# A nanobody against a DNA-binding helix-turn-helix protein

The target, a DNA-binding helix-turn-helix protein: MKEKNYAKLRGRTIEKGMSQKDVAKQIGMSETTYSLKLNGRYPFKQSEMQKIINLLSIPVDEIGSYFFTQKV

The starting nanobody, numbered sequentially along its chain: QVQLQESGGGLVQPGGSLRLSCAASGSTSSIFGMGWYRQAPGKQRELVAAIIPGFLPAYADSVKGRFTISRDNAKNTVYLQMNSLKPEDTAVYYCTAFVTSDGEQYWGQGTQVTVSS

Computed backbone of the complex, before any changes:
């Protein structure tokens, strides 16, 4: 599995003035579980991505760079 | 494992229309979103349109009002209706899928669209 660092997602979180704890709380996830997903240990579920996209106002045309590794 | 197969490309006159289709197969239950990119000779691959459940579709500024993306979830198929085609729309069009289970973005082989008199 390719390792995910979610750098752009982490940067967007800071840009929005939120901590990882804040995001986890707002999407209904423990901070520990969120940290494990951000470190690439577990994948985000589709519903979790939807919540994060809404919370952080991520443009739909940029979700690839926030959440996915290119397979080209 | 997701495979993407584009169809519907071809040669069309300026002002004409084409409809691209992209069928996904394999582990399709994990597909979060789908979209279309294009690449003209000597240019970088660029977003054309993307569709994600629960959100309005996104379009490149150059195609807004002319192209419409849609998705048939039952068939795991995404479509791109291309109207009012211009020579600058000439490119290879690639289908893409964003897969949550492995965190990967998958691509099709591409289909050529040529807009020329």
């Amino acid at each position: 599995m390719k390792e995910k660092n979610y750098a752009k997602l982490r940067g967007r979180t800071i840009e929005k003035g939120m901590s990882q704890k804040d995001v986890a709380k707002q999407i209904g996830m423990s901070e520990t579980t969120y940290s494990l997903k951000l470190n690439g240990r577990y994948p985000f579920k589709q519903s979790e991505m939807q919540k994060i996209i809404n919370l952080l106002s991520i443009p739909v045309d940029e979700i690839g760079s926030y959440f996915f590794t290119q397979k080209v | 494992q997701v495979q993407l197969q584009e169809s519907g490309g071809g040669l069309v006159q300026p002002g004409g229309s084409l409809r691209l289709s992209c069928a996904a197969s394999g582990s399709t239950s994990s597909i979060f979103g789908m979209g279309w990119y294009r690449q003209a000779p000597g240019k970088q691959r660029e977003l054309v349109a993307a569709i994600i459940p629960g959100f309005l579709p996104a379009y490149a500024d150059s195609v807004k009002g002319r192209f419409t993306i849609s998705r048939d979830n039952a068939k795991n198929t995404v479509y791109l209706q291309m109207n009012s085609l211009k020579p600058e729309d000439t490119a290879v069009y690639y289908c893409t899928a964003f897969v949550t289970s492995d965190g990967e973005q998958y691509w099709g082989q591409g289909t050529q669209v040529t807009v020329s008199s």

All structures and binding effects described here were computed, and none was measured.

## Aromatic side chains of CDR1 and CDR3

Isoleucine in place of the binder's Phe98 probably impaired binding severely, according to the prediction. In the starting design, which served as the baseline, this CDR3 ring lay against the target's Ile63, Gly64 and Phe68. The variant could not be placed reliably on the target. Isoleucine is also hydrophobic, so the loss suggests that the reach and flat face of the ring mattered.

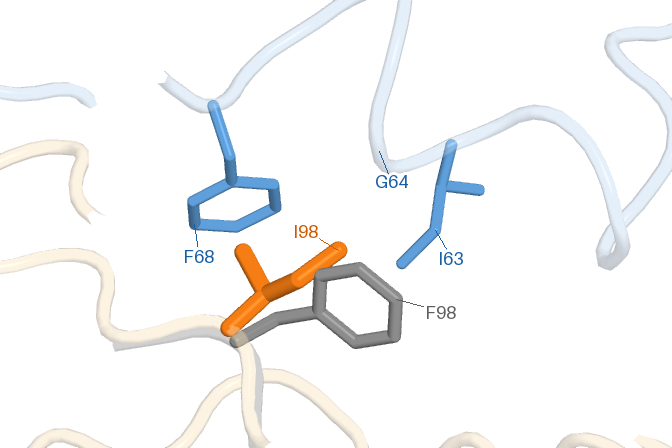
Isoleucine (orange) in place of Phe98 (gray), overlaid on the baseline's pose, with target Ile63, Gly64 and Phe68 in blue. These views use one predicted model apiece and draw its polar contacts as dashes; a bond that most other predictions lack is treated as absent in the text.

As far as predicted binding went, asparagine in place of Phe32 was highly detrimental. This CDR1 phenylalanine had rested on the target's Gln46, Met49, Gln50, Ile53, Ile63 and Phe68, and the variant yielded no dependable complex. A short, polar amide was presumably a poor cover for such a broad, largely hydrophobic patch.

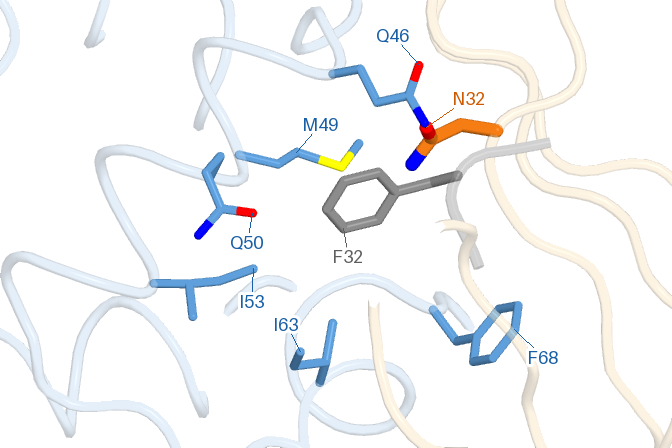
Asparagine in place of Phe32, with target Gln46, Met49, Gln50, Ile53, Ile63 and Phe68.

With serine in place of Tyr106, the nanobody was expected to be a much looser partner. The CDR3 tyrosine had leaned on the target's Lys71, and without it the binding arrangement became uncertain. An aromatic ring can shelter the hydrocarbon stem of a lysine, which serine is probably too small to do.

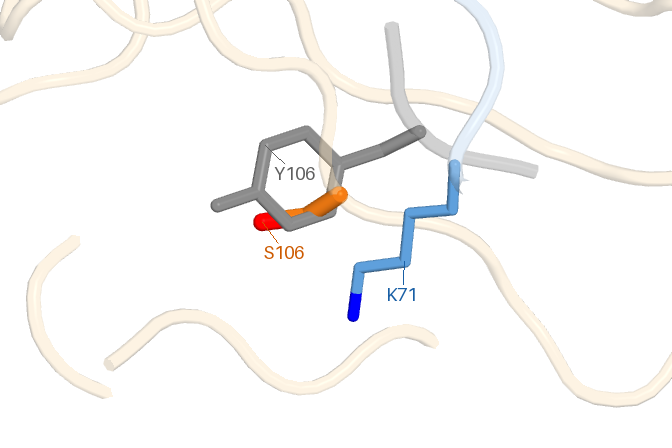
Serine in place of Tyr106, with target Lys71.

## Backbone contacts and their neighbors

The variant with leucine in place of Pro53 and serine in place of Asp102 had sharply reduced predicted affinity. The backbone of Pro53, in CDR2, had formed a hydrogen bond with the target's Gln50, whereas Asp102, in CDR3, had no consistent partner. No trustworthy complex emerged, and because the mutations came together, neither could be blamed individually.

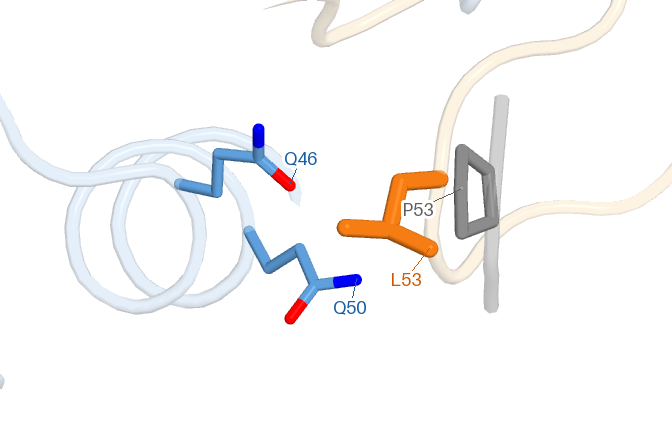
Leucine in place of Pro53, overlaid on the baseline's pose, with target Gln46 and Gln50.

Leucine in place of Gly103 probably weakened binding in the modelled complex. This CDR3 position kept its backbone-to-backbone hydrogen bond with the target's Thr69 but lost its backbone bond to Lys4. The binder's Ser29 and Ile31 also lost their bonds to target Gln46, and its Glu104 came away from target Thr69. A new hydrogen bond from binder Thr100 to target Gln46, and packing of binder Trp107 on target Gln70, did not compensate. Glycine may have allowed a close approach that a bulky side chain disturbed.

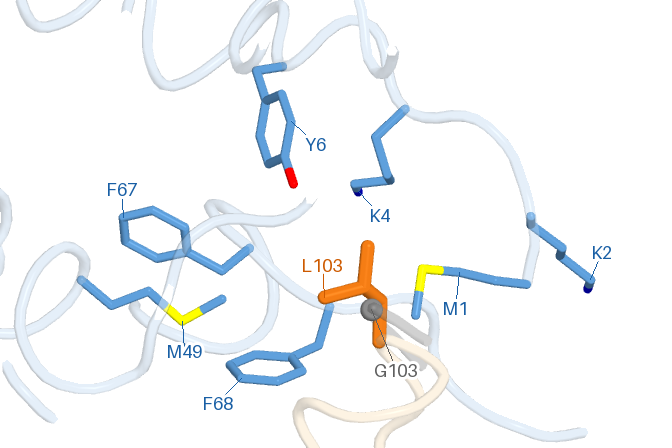
Leucine in place of Gly103, with nearby target residues including Lys4, Tyr6, Met49, Phe67 and Phe68.

For computed binding, serine in place of Phe32 together with aspartate in place of Gln105 was very harmful. Besides removing the CDR1 ring, this variant replaced a CDR3 glutamine that packed against and hydrogen-bonded to the target's Gln70, while its backbone paired with Thr69 and Lys71. The position of the binder could no longer be predicted with confidence. Losing the ring might have been enough, as it was with asparagine, so the effect of the aspartate remained unknown.

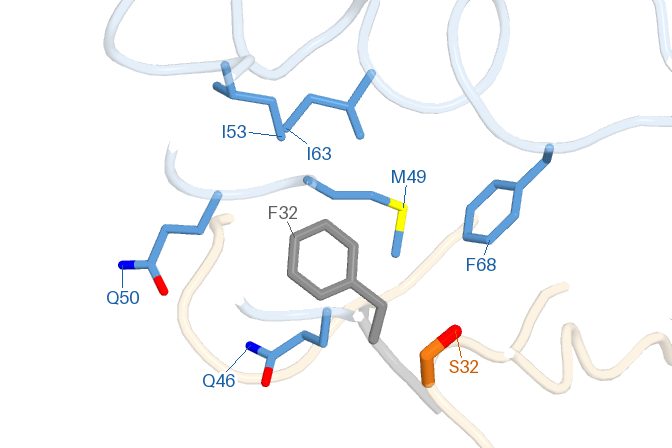
Serine in place of Phe32, with target Gln46, Met49, Gln50, Ile53, Ile63 and Phe68.

## The edges of CDR2

Given alanine in place of Gly54, the nanobody was predicted to be an essentially unchanged partner. Both residues only grazed the target's Gln50. The added methyl group apparently had room but little to gain, and the baseline kept its glycine.

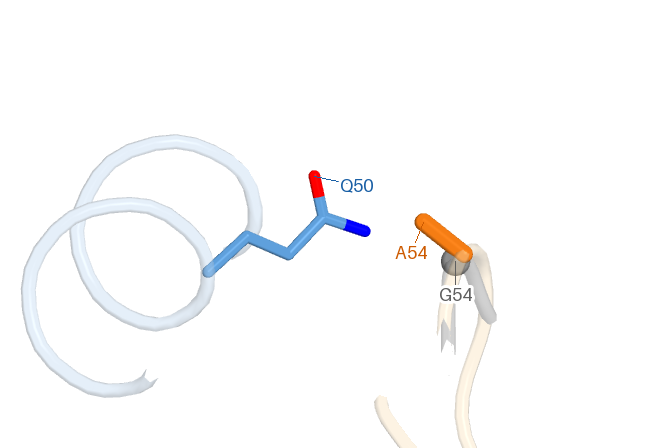
Alanine in place of Gly54, with target Gln50.

In the modelled complex, tyrosine in place of the binder's Ala50 was a strongly affinity-reducing mutation. Alanine had scarcely reached the target's Val60, whereas tyrosine packed against it. Meanwhile, the backbone hydrogen bond from binder Ser29 to target Gln46 disappeared. The large ring may have nudged the binder out of position, so that a new contact came at the expense of the overall fit.

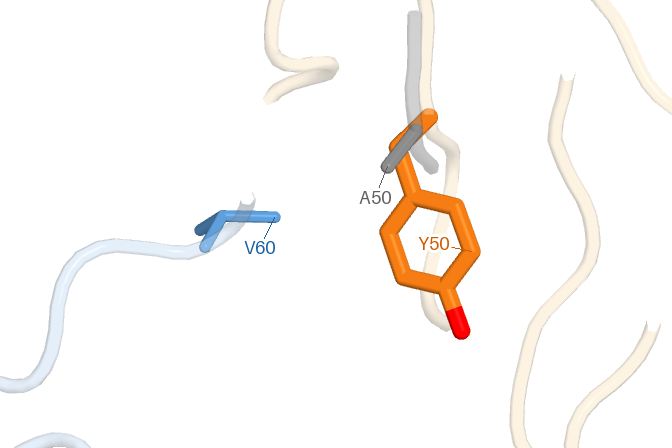
Tyrosine in place of Ala50, with target Val60.

## CDR3 along the target's C-terminal stretch

Tyrosine in place of Phe98, combined with leucine in place of Glu104, probably improved binding, judging by the prediction. Tyr98 lay on the target's Ile63, Gly64 and Phe68, as phenylalanine had, and Leu104 took over the glutamate's packing against Thr69 and Lys71. The unchanged partners did not explain the gain. Tyrosine preserved the ring, and leucine offered a nonpolar surface to the threonine methyl and lysine stem, but their contributions could not be separated. This variant, with both mutations, became the baseline.

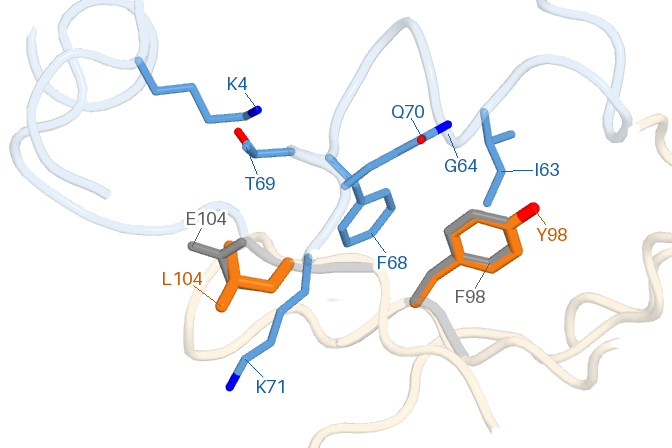
Tyrosine in place of Phe98 and leucine in place of Glu104, with target residues including Ile63, Gly64, Phe68, Thr69 and Lys71.

## CDR2 against the target's helices

As far as binding the target went, glycine in place of Pro53 was predicted to be about neutral, and it was not retained. The hydrogen bond to the target's Gln50 survived, as suits a contact made by the backbone. The proline ring was apparently dispensable.

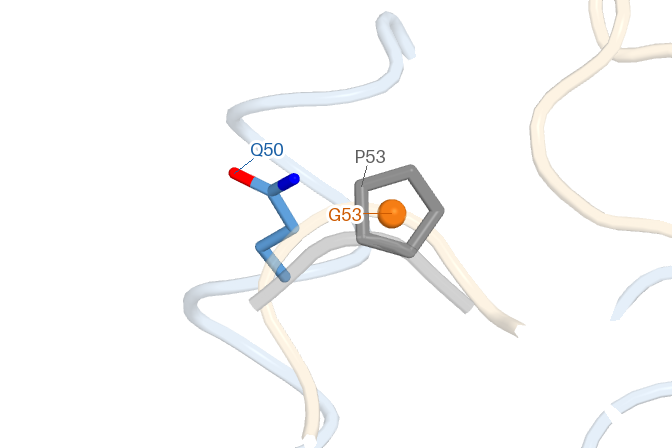
Glycine in place of Pro53, with target Gln50.

With threonine in place of Pro53, the target was expected to find the nanobody a tighter partner. The same backbone bond to target Gln50 persisted and no new contact appeared, leaving the cause unclear. A small, polar, branched side chain may simply have suited this glutamine-lined surface. Thr53 joined Tyr98 and Leu104 in the baseline.

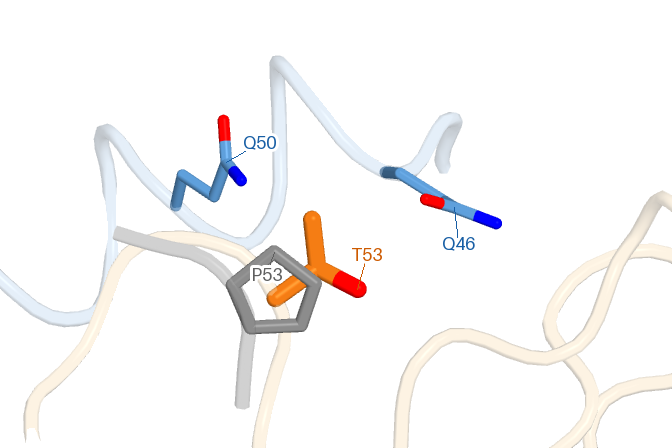
Threonine in place of Pro53, with target Gln46 and Gln50.

For the modelled complex, phenylalanine in place of Ile52 was an affinity-enhancing mutation. Like isoleucine, it packed on the target's Val60 and Ile63, and its broader ring plausibly covered them more fully. Its surroundings adjusted: binder Thr53 now rested on target Gln46, while binder Ile31 lost its backbone bond to Gln46 and binder Tyr98 left target Ile63. Phe52 was carried into the baseline.

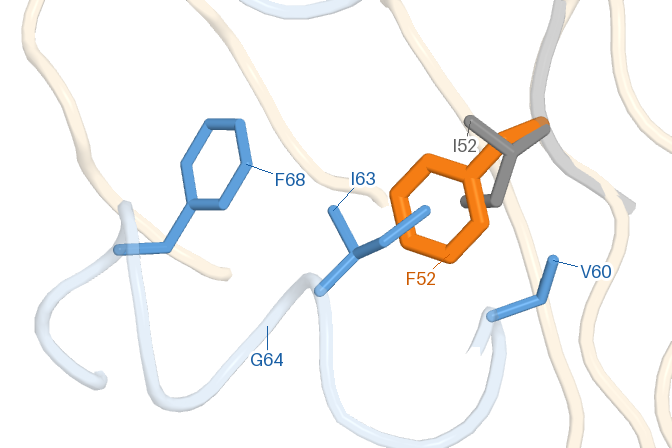
Phenylalanine in place of Ile52, with target Val60, Ile63, Gly64 and Phe68.

Leucine in place of Phe52 probably cost a great deal of binding, the model indicated. Leucine still reached the target's Val60 and Ile63, but the rest of CDR2 loosened: Thr53, Phe55 and Ala58 lost their packing on target Gln46, Val60 and Asp61, respectively. New hydrogen bonds, from binder Tyr37 to the backbone of target Asp61 and from binder Gln105 and Trp107 to target Gln70, did not make up for this. The ring may have helped seat the whole loop.

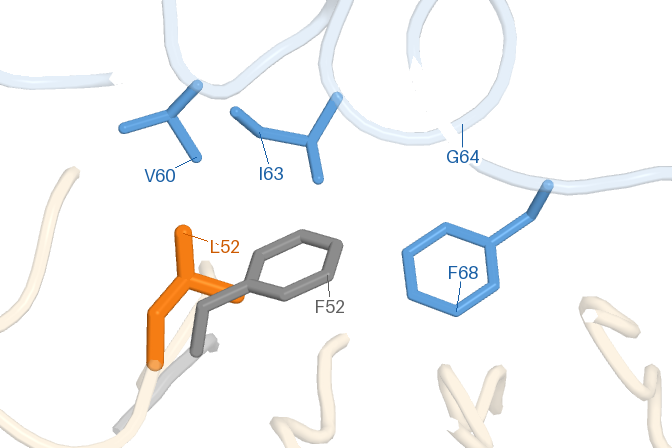
Leucine in place of Phe52, with target Val60, Ile63, Gly64 and Phe68.

In terms of predicted binding, glutamine in place of Phe52 was strongly detrimental. It too touched the target's Val60 and Ile63. Binder Phe32 picked up a contact with target Ile63, while binder Thr100 lost one with target Gln46. A polar amide was probably ill matched to two hydrocarbon side chains, and like leucine and isoleucine it lacked a broad aromatic face. The baseline kept Phe52.

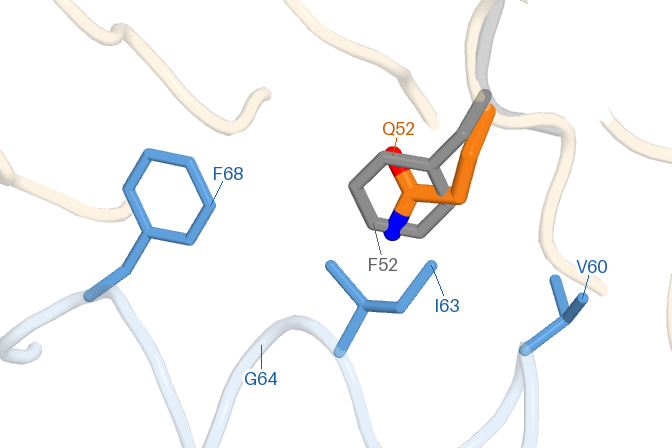
Glutamine in place of Phe52, with target Val60, Ile63, Gly64 and Phe68.

## The surface around the target's Phe68

With valine in place of Phe32 and glutamate in place of Tyr98, the nanobody was predicted to be a far looser partner. Val32 retained the target's Gln46 and Phe68 but no longer reached Met49, Gln50 or Ile53. Glu98 kept target Phe68 but lost Gly64. In addition, binder Phe55 came off target Asn54, and binder Gln105 stopped packing on target Gln70. Shrinking one side chain and putting a charge on another could both have hurt on this nonpolar surface, though their shares were unknown.

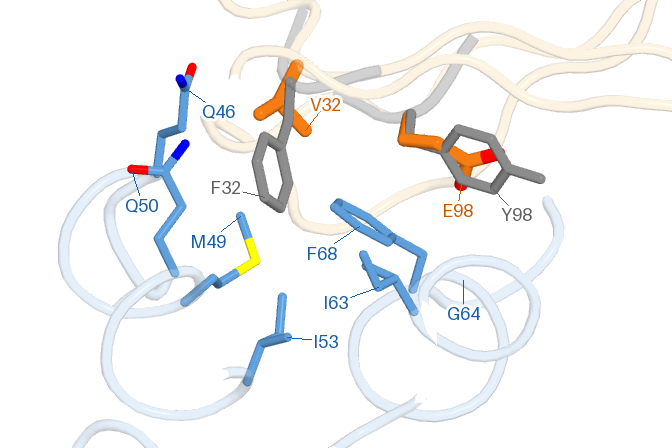
Valine in place of Phe32 and glutamate in place of Tyr98, with target Gln46, Met49, Gln50, Ile53, Ile63, Gly64 and Phe68.

For the binder in complex with the target, arginine in place of Tyr98 lowered the computed affinity. Arginine held on to target Phe68 but lost Gly64, and a new hydrogen bond from binder Trp107 to target Gln70 did not offset the change. Glycine leaves its backbone exposed, and an aromatic ring probably lay against it better than a flexible, charged chain could. The baseline kept Tyr98.

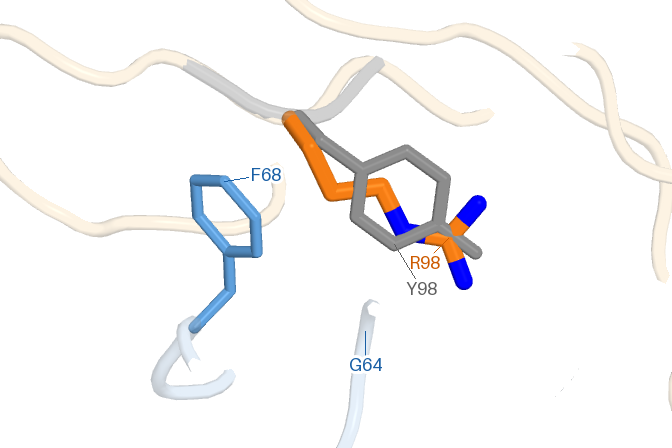
Arginine in place of Tyr98, with target Gly64 and Phe68.

Threonine in place of Ser101 probably made little difference to modelled binding. Either CDR3 residue merely brushed the target's Pro43, suggesting a peripheral position. The neighboring binder Thr100 lost its contact with target Phe68 at no evident cost, and the mutation was not kept.

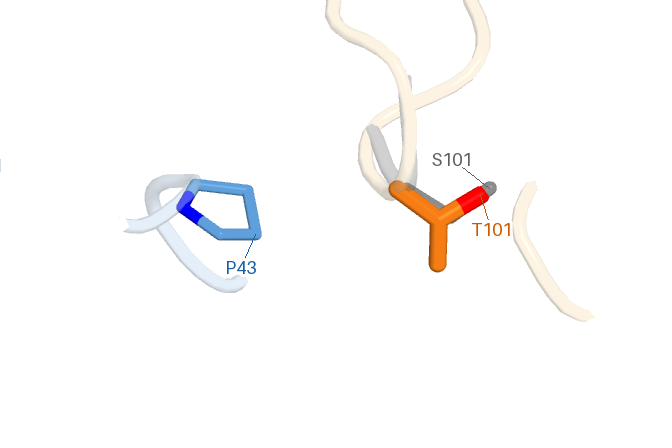
Threonine in place of Ser101, with target Pro43.

## What the target wants from a binder

The best design carried Phe52, Thr53, Tyr98 and Leu104. Its interface was predicted with confidence, and its computed binding was far better than that of the starting nanobody.

Its sequence: QVQLQESGGGLVQPGGSLRLSCAASGSTSSIFGMGWYRQAPGKQRELVAAIFTGFLPAYADSVKGRFTISRDNAKNTVYLQMNSLKPEDTAVYYCTAYVTSDGLQYWGQGTQVTVSS

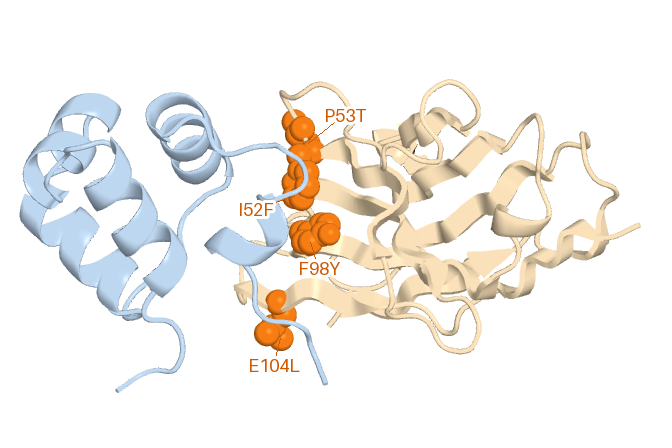
The whole final complex, with the target in pale blue, the binder in pale orange and the side chains that differ from the start as orange spheres.

Above all, the predictions favored aromatic rings on the target's hydrophobic surface. The binder's Phe32 covered target Gln46, Met49, Gln50, Ile53 and Phe68, its Phe52 covered Val60 and Ile63, and its Tyr98 lay on Gly64 and Phe68. Binder Phe55, never varied, added packing on target Gln50, Ile53, Asn54 and Val60.

In CDR3, the favored design paired the backbones of Gly103 and Gln105 with the target's Thr69 to Lys71 stretch, with glycine preferred to leucine at binder position 103 and the Tyr106 ring against target Lys71. Leucine at binder position 104 was favored only as tested, alongside Tyr98. Threonine was the preferred residue at binder position 53, while positions 54 and 101 tolerated small changes without benefit.

The predictions argued against replacing the rings at binder positions 32, 52, 98 and 106 with the aliphatic, polar or charged side chains tried, and against adding bulk at positions 50 and 103. Several variants gained hydrogen bonds yet lost predicted affinity, which suggested that this target rewarded well-fitted aromatic packing more than extra polar contacts.